The target was a BTB domain-containing protein from Neoptera, possibly a single domain of it: MASPKDPQQFCVRWNSYQSNLQSAFPKLLTNEHFVDVTLACESRMVKCHKVVLSACSAYFEKLLVQNPCQHPIIFMKDMKYWEVQALVDFMYKGEVNVTQDELASLLKAAEALEVRGLCGQQV

The starting binder was a nanobody, numbered here sequentially along its chain: QVQLVESGGGLVQAGASLRLSCAASGSTSGMYVYRAGWYRQAPGKQRELVAAISMLTGNANYADSVKGRFTISRDRAKNMVYLQMNSLKPEDTAVYYCNFNYIRGGILEESWGQGTQVTVSS

The predicted pose of the binder on its target:
């Protein structure tokens, strides 16, 4: 134990911290709590969070940082709604289920949005 | 485990050209490669991206230092990636690594090659 003049520090660690955050964000998406950005695609809308989009996509990070707005609406031209929804699910959950026929289209959409984890490592 | 194998490195004089190749070896069954890249690491420096290509679309991007001199290309059928390096400079001296991003068994994975030395003498 350290002396009173030089107090010992302790590492207090939350072992499940990452898994707790990973489970919390999808619930905020489903419940639409704190949503601050809307993705509009094929006359439908996905309400989500700037912080998640920016963390998971270099495209959205650049766009949202450079254009501050309280609740922007971003039009997803030339993308299908199912692709937008699947990529949002991927950003929040780290996984998404697609058929083999859908995989090429999803990956092309991920490339256009520079989705991390699907666009390769930046070292 | 998927192993990437680079070839085509060597010692050349400034102004020369080299063509690097990268192929997967080992168990490649069920591997769906969607992105590949070339990185390099010079002595005492961090690994840096040189060029990357979408295996799906063929869209490529390049580091500023190599634009106009290097060309990345791919062969989708063979899961091969190439780097044509023209007008080589001593500053291009480095170990060059290829990198694949792929899906196998529903899992996103990344593999790196062992590297191939490129040395450009003045």

All structures and binding effects described here were predicted by computation, and none was measured in a laboratory.

The first candidate carried Ser54Tyr and Thr57Asn in CDR2, where Ser54 hydrogen-bonded to the target's Glu111 and Thr57 rested against its Lys108. Predicted affinity declined from that of the starting design, which remained the template. No reliable pose emerged. A tyrosine ring may have been too large for the space beside Glu111, although the two mutations could not be judged separately.

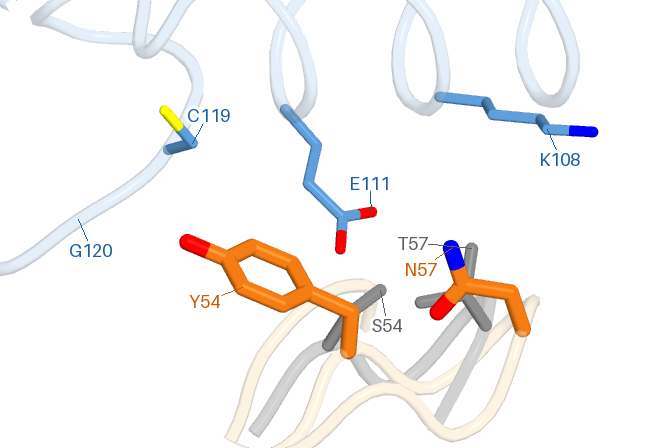
Ser54Tyr and Thr57Asn near the target's Lys108 and Glu111, with old side chains gray, new ones orange and target residues blue. Here and below, any dashes link polar atoms that lie close in one sampled model; only those that persist from model to model count as bonds in the text.

The next candidate paired Tyr34Ser in CDR1 with Glu110Met in CDR3. Tyr34 lay against the target's Leu107 and Leu118, and Glu110 against its Gln121. The computed verdict was destabilizing for binding, and the complex could not be modelled with confidence. Serine was probably too small and polar to cover the leucines.

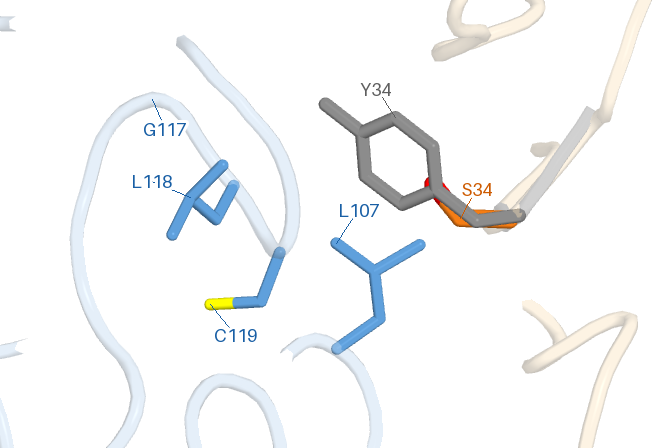
Tyr34Ser beside the target's Leu107 and Leu118.

Tyr32Ile replaced a CDR1 ring that covered the target's Leu103 and Leu107, while Asn59Phe replaced a CDR2 amide that grazed its Glu111. Together they yielded a looser predicted binder with an uncertain pose. Isoleucine may have lacked the ring's reach, and phenylalanine could offer no hydrogen bond to a carboxylate.

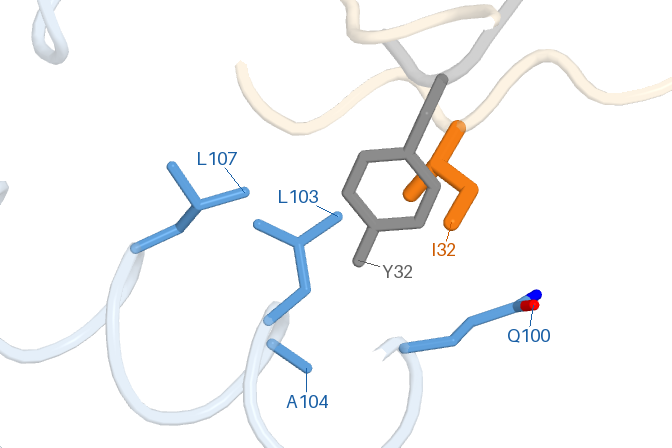
Tyr32Ile beside the target's Leu103 and Leu107.

Leu56Thr was combined with Thr57Asn in CDR2. Leu56 touched the target's Leu107 and Lys108, and Thr57 shared the lysine. According to the prediction, this candidate bound worse than the template, and its position on the target was unresolved. Both mutations reduced nonpolar surface, which plausibly weakened packing against the leucine and the lysine's hydrocarbon stem.

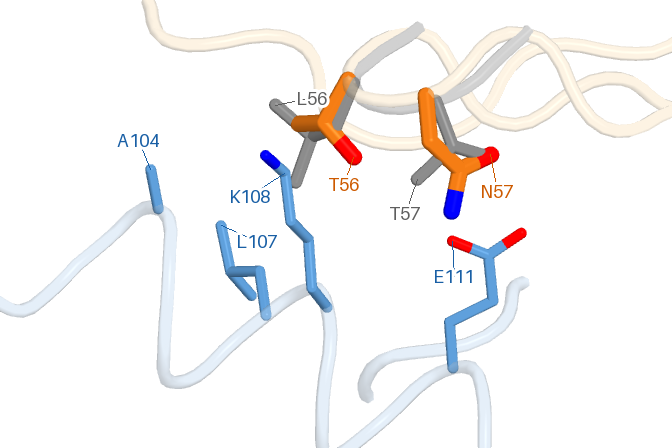
Leu56Thr and Thr57Asn, laid onto the template's pose, near the target's Leu107 and Lys108.

Tyr32Gln and Tyr34Leu removed the CDR1 rings over the target's Leu103, Leu107 and Leu118, and Asn101Asp altered a CDR3 residue that brushed its Gly120 and Gln121. Modelled affinity fell below the template's, with no dependable pose. Thinner cover over the leucines was a likely cause, though the added charge may have contributed.

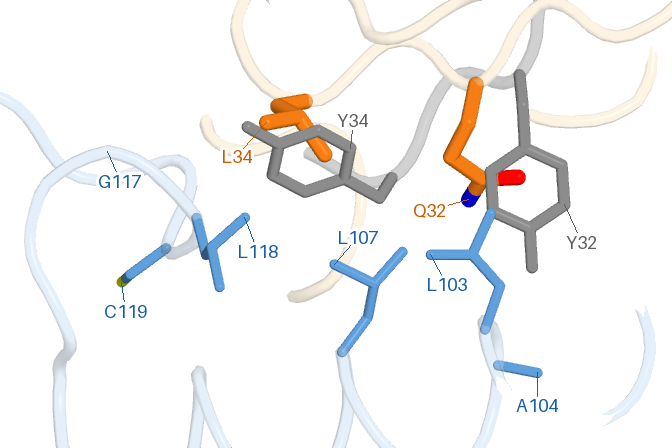
Tyr32Gln and Tyr34Leu beside the target's Leu103, Leu107 and Leu118.

Another candidate joined Arg35Thr in CDR1 to Ser54Val in CDR2. Arg35 leaned on the target's Cys119 and hydrogen-bonded to its backbone, while Ser54 bonded to its Glu111. The pair was predicted to destabilize binding and left the docking uncertain. Both new side chains branch close to the backbone, which may have been awkward at these sites.

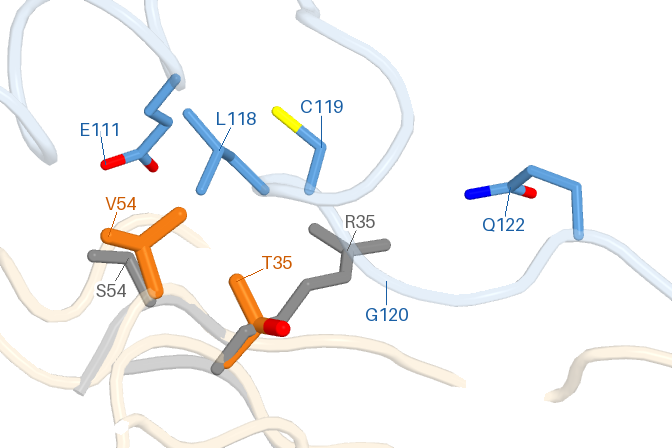
Arg35Thr and Ser54Val, laid onto the template's pose, near the target's Glu111 and Cys119.

Tyr34Phe came with Gly105Arg and Leu108Ile in CDR3. Tyr34 contacted the target's Leu107 and Leu118, Leu108 contacted its Phe90 and Leu118, and Gly105 had no lasting partner. These mutations yielded a far tighter predicted binder, which became the template. Phe34 and Ile108 kept their predecessors' partners, and Arg105 found no steady one, so the contacts did not explain the gain. Shedding a hydroxyl and reshaping an aliphatic side chain may have suited this nonpolar patch.

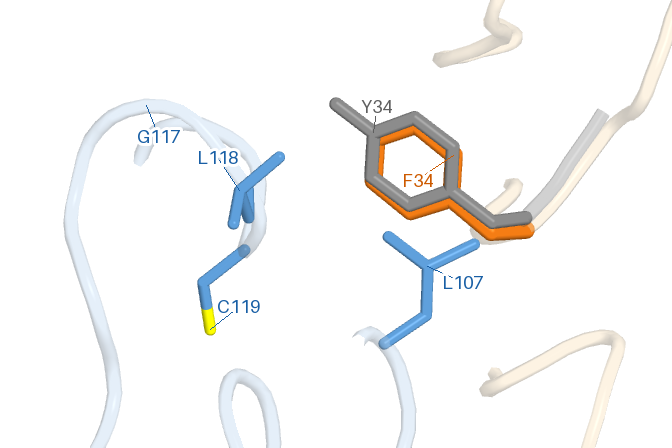
Tyr34Phe beside the target's Leu107 and Leu118.

Phe34Trp and Ile108Thr then revisited the binder residues covering the target's Phe90, Leu107 and Leu118. The candidate was predicted to bind far worse than the template, and no trustworthy complex was obtained. The larger indole may have crowded the patch, while threonine brought a hydroxyl to a nonpolar surface.

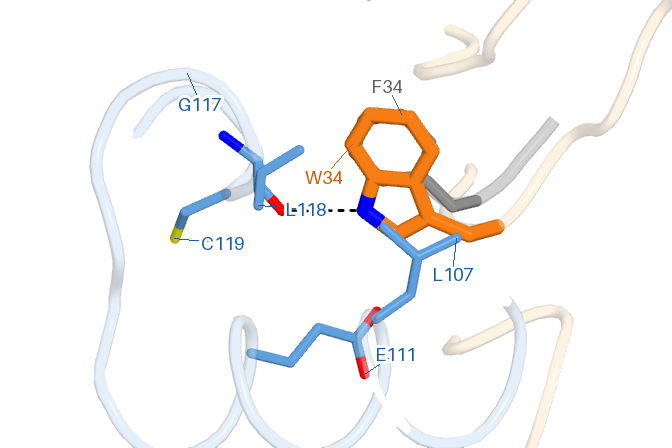
Phe34Trp beside the target's Leu107, Leu118 and Cys119.

Arg35Ser and Asn101Ser addressed the target's C-terminal loop. In the template, Arg35 bonded to the backbone of Cys119 and lay against Gly120, which Asn101 only skimmed. Predicted affinity improved, and this candidate became the template.

Both serines hydrogen-bonded to the target's Gln121, as did the binder's Asn99, and Ser35 retained the contact with Gly120. The binder's Tyr39 lost its bond to the Gln121 backbone. In CDR2, Thr57 shifted from the target's Lys108 to Glu111, and Asn59 gained a hydrogen bond to that glutamate. Smaller side chains apparently let the glutamine settle among polar partners.

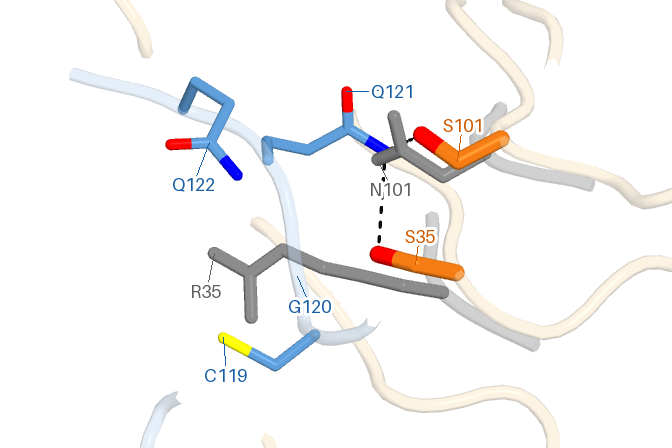
Arg35Ser and Asn101Ser near the target's Cys119, Gly120 and Gln121.

Phe34Met was tried with Asn99Tyr in CDR3. Phe34 now touched the target's Leu107, Leu118 and Cys119, and Asn99 bonded to its Gln121. The computed verdict was roughly neutral for binding, and the template was kept. Met34 held the leucines but not Cys119, and Tyr99 made no steady contact. The binder's Ser35 and Ser101 lost their bonds to Gln121, and its Ile103 left Leu107. Flexible methionine seemed a passable substitute for the ring, and the bonds to Gln121 appeared dispensable.

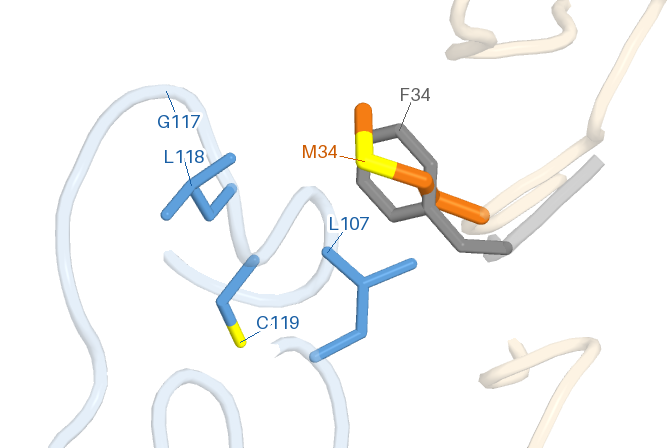
Phe34Met beside the target's Leu107, Leu118 and Cys119.

Ile108Pro and Glu110Tyr both fell in CDR3, where Ile108 nestled against the target's Phe90, Gly117 and Leu118, and Glu110 just reached its Gln121. They yielded a far looser predicted binder that could not be placed reliably. Proline may have both shortened the hydrophobic contact and distorted the binder's loop.

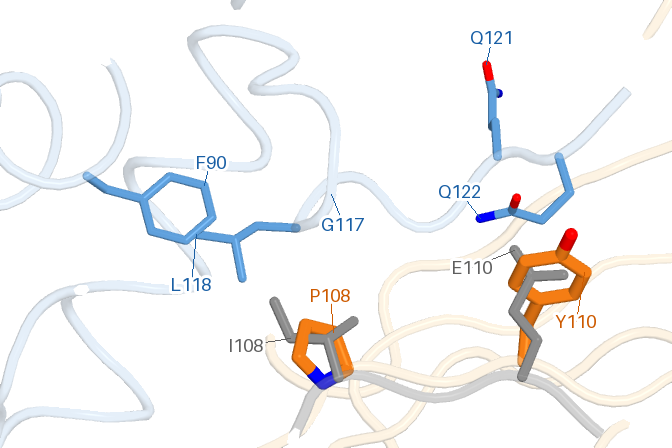
Ile108Pro and Glu110Tyr near the target's Phe90, Leu118 and Gln121.

The following candidate carried Ala36Gln in CDR1 with Ala52Ser and Thr57His in CDR2. Ala36 lightly touched the target's Gln121, Ala52 sat against it, and Thr57 both contacted and hydrogen-bonded to its Glu111. According to the prediction, binding was far worse than the template's, and the pose was ill defined. Histidine perhaps could not reproduce threonine's compact fit, and the alanine sites may have had little spare room.

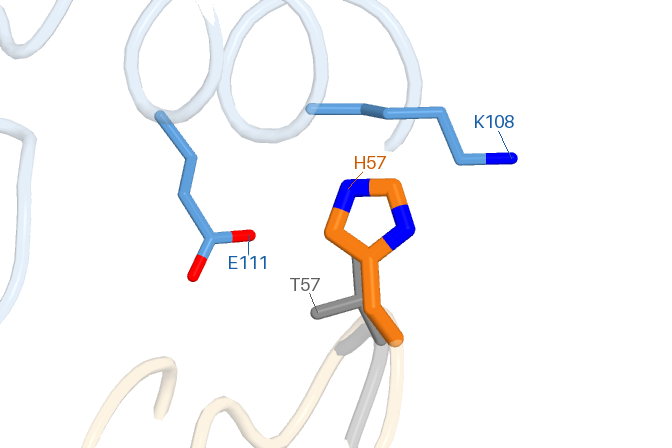
Thr57His beside the target's Lys108 and Glu111.

Tyr32His and Gly37Trp in CDR1 were combined with Asn99Arg. Tyr32 covered the target's Leu103 and Leu107, Gly37 grazed its Gln121, and Asn99 bonded to that glutamine. Modelled affinity declined steeply from the template's.

His32 kept only a faint contact with Leu107, and Arg99 scarcely reached Gln121. Trp37 lay against Gly120 and bonded to the Gln121 backbone, and Ser35 gained a bond to the Gly120 backbone. However, the binder's serines at 35 and 101 released Gln121, and its Asn59 lost the bond to Glu111. The new loop contacts apparently could not make up for uncovered leucines and a weaker hold on the glutamate.

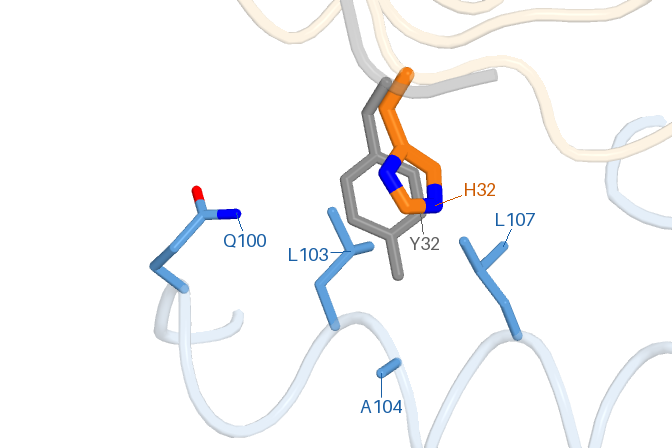
Tyr32His beside the target's Leu103 and Leu107.

Phe34Trp returned alongside Ser35Ile and Thr57Glu. Phe34 lay on the target's Leu107, Leu118 and Cys119, Ser35 touched its Gly120 and bonded to Gln121, and Thr57 bonded to its Glu111. The combination was computed to be strongly destabilizing for binding and gave no credible pose. Added bulk at 34 and 35 may have caused crowding, and Glu57 would be expected to repel the target's glutamate.

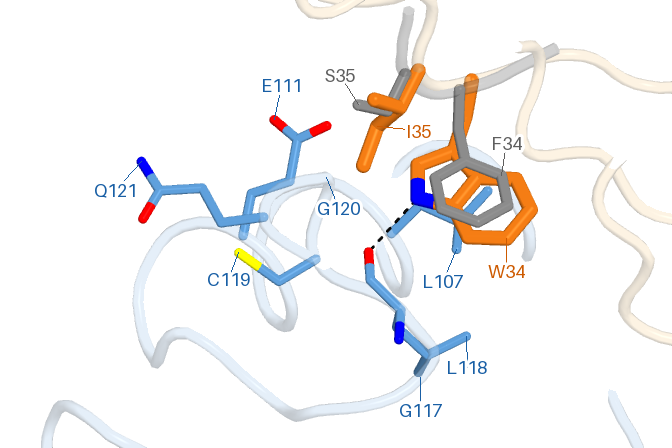
Phe34Trp and Ser35Ile near the target's Leu107, Leu118, Gly120 and Gln121.

Gly37Gln and Ser54Ala changed a glycine at the edge of the target's Gln121 and a serine hydrogen-bonded to its Glu111. They yielded a tighter predicted binder, which became the template. Gln37 only brushed Gly120 and Gln121, Ala54 rested against Glu111, and the binder's Leu56 gained contact with the target's Ala104. Ser35 lost its hold on Gly120 and Gln121, and Asn99 its bond to Gln121. Given the earlier tyrosine and valine candidates, small size seemed to matter more at 54 than a hydroxyl, although neither mutation was tested alone.

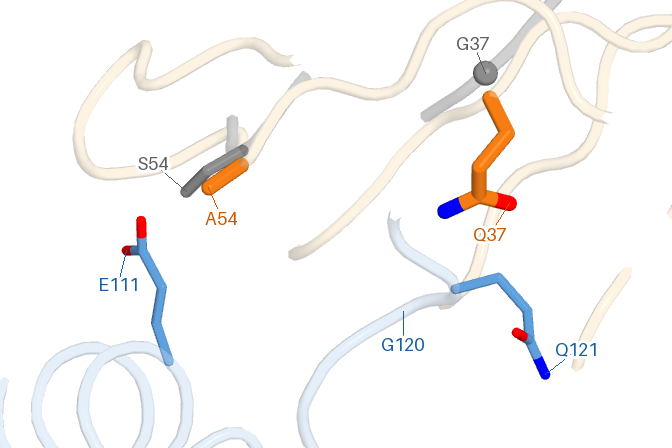
Gly37Gln and Ser54Ala near the target's Glu111, Gly120 and Gln121.

Asn59Tyr and Asn61Val replaced CDR2 amides. Asn59 hydrogen-bonded to the target's Glu111, while Asn61 lay along its Gln122 and Val123 and bonded to the valine's backbone. The prediction had this candidate binding far worse than the template, without a settled pose. Valine has no side-chain group for hydrogen bonding, and tyrosine was probably too long to take asparagine's place.

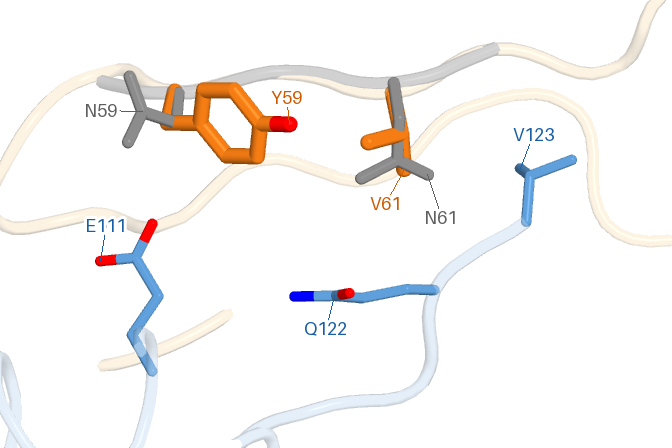
Asn59Tyr and Asn61Val, laid onto the template's pose, near the target's Glu111, Gln122 and Val123.

The best design thus carried Tyr34Phe, Arg35Ser, Gly37Gln, Ser54Ala, Asn101Ser, Gly105Arg and Leu108Ile. It had a confidently modelled interface and was predicted to bind far better than the starting nanobody: QVQLVESGGGLVQAGASLRLSCAASGSTSGMYVFSAQWYRQAPGKQRELVAAIAMLTGNANYADSVKGRFTISRDRAKNMVYLQMNSLKPEDTAVYYCNFSYIRRGIIEESWGQGTQVTVSS

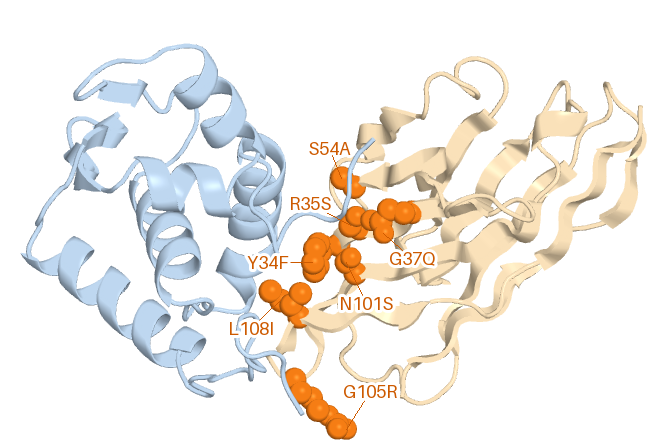
The whole final complex, with the target pale blue, the binder pale orange and side chains differing from the start as orange spheres.

The predictions favored hydrophobic cover over the target's Phe90, Leu103, Leu107 and Leu118, supplied by the binder's Tyr32, Phe34, Leu56, Ile103 and Ile108. Around the target's Glu111, they favored a small residue at 54 and compact, neutral hydrogen-bonding partners, Thr57 and Asn59. The target's tail, Gln121 to Val123, was held by framework Leu49 and by Asn61, with serines preferred nearby at 35 and 101.

Because mutations always came in groups, the cautions remained inferences. The predictions argued against polar replacements over the leucines, tryptophan at 34, proline or threonine at 108, branched residues at 35 and 54, bulk or negative charge facing Glu111, and loss of the amide at 61.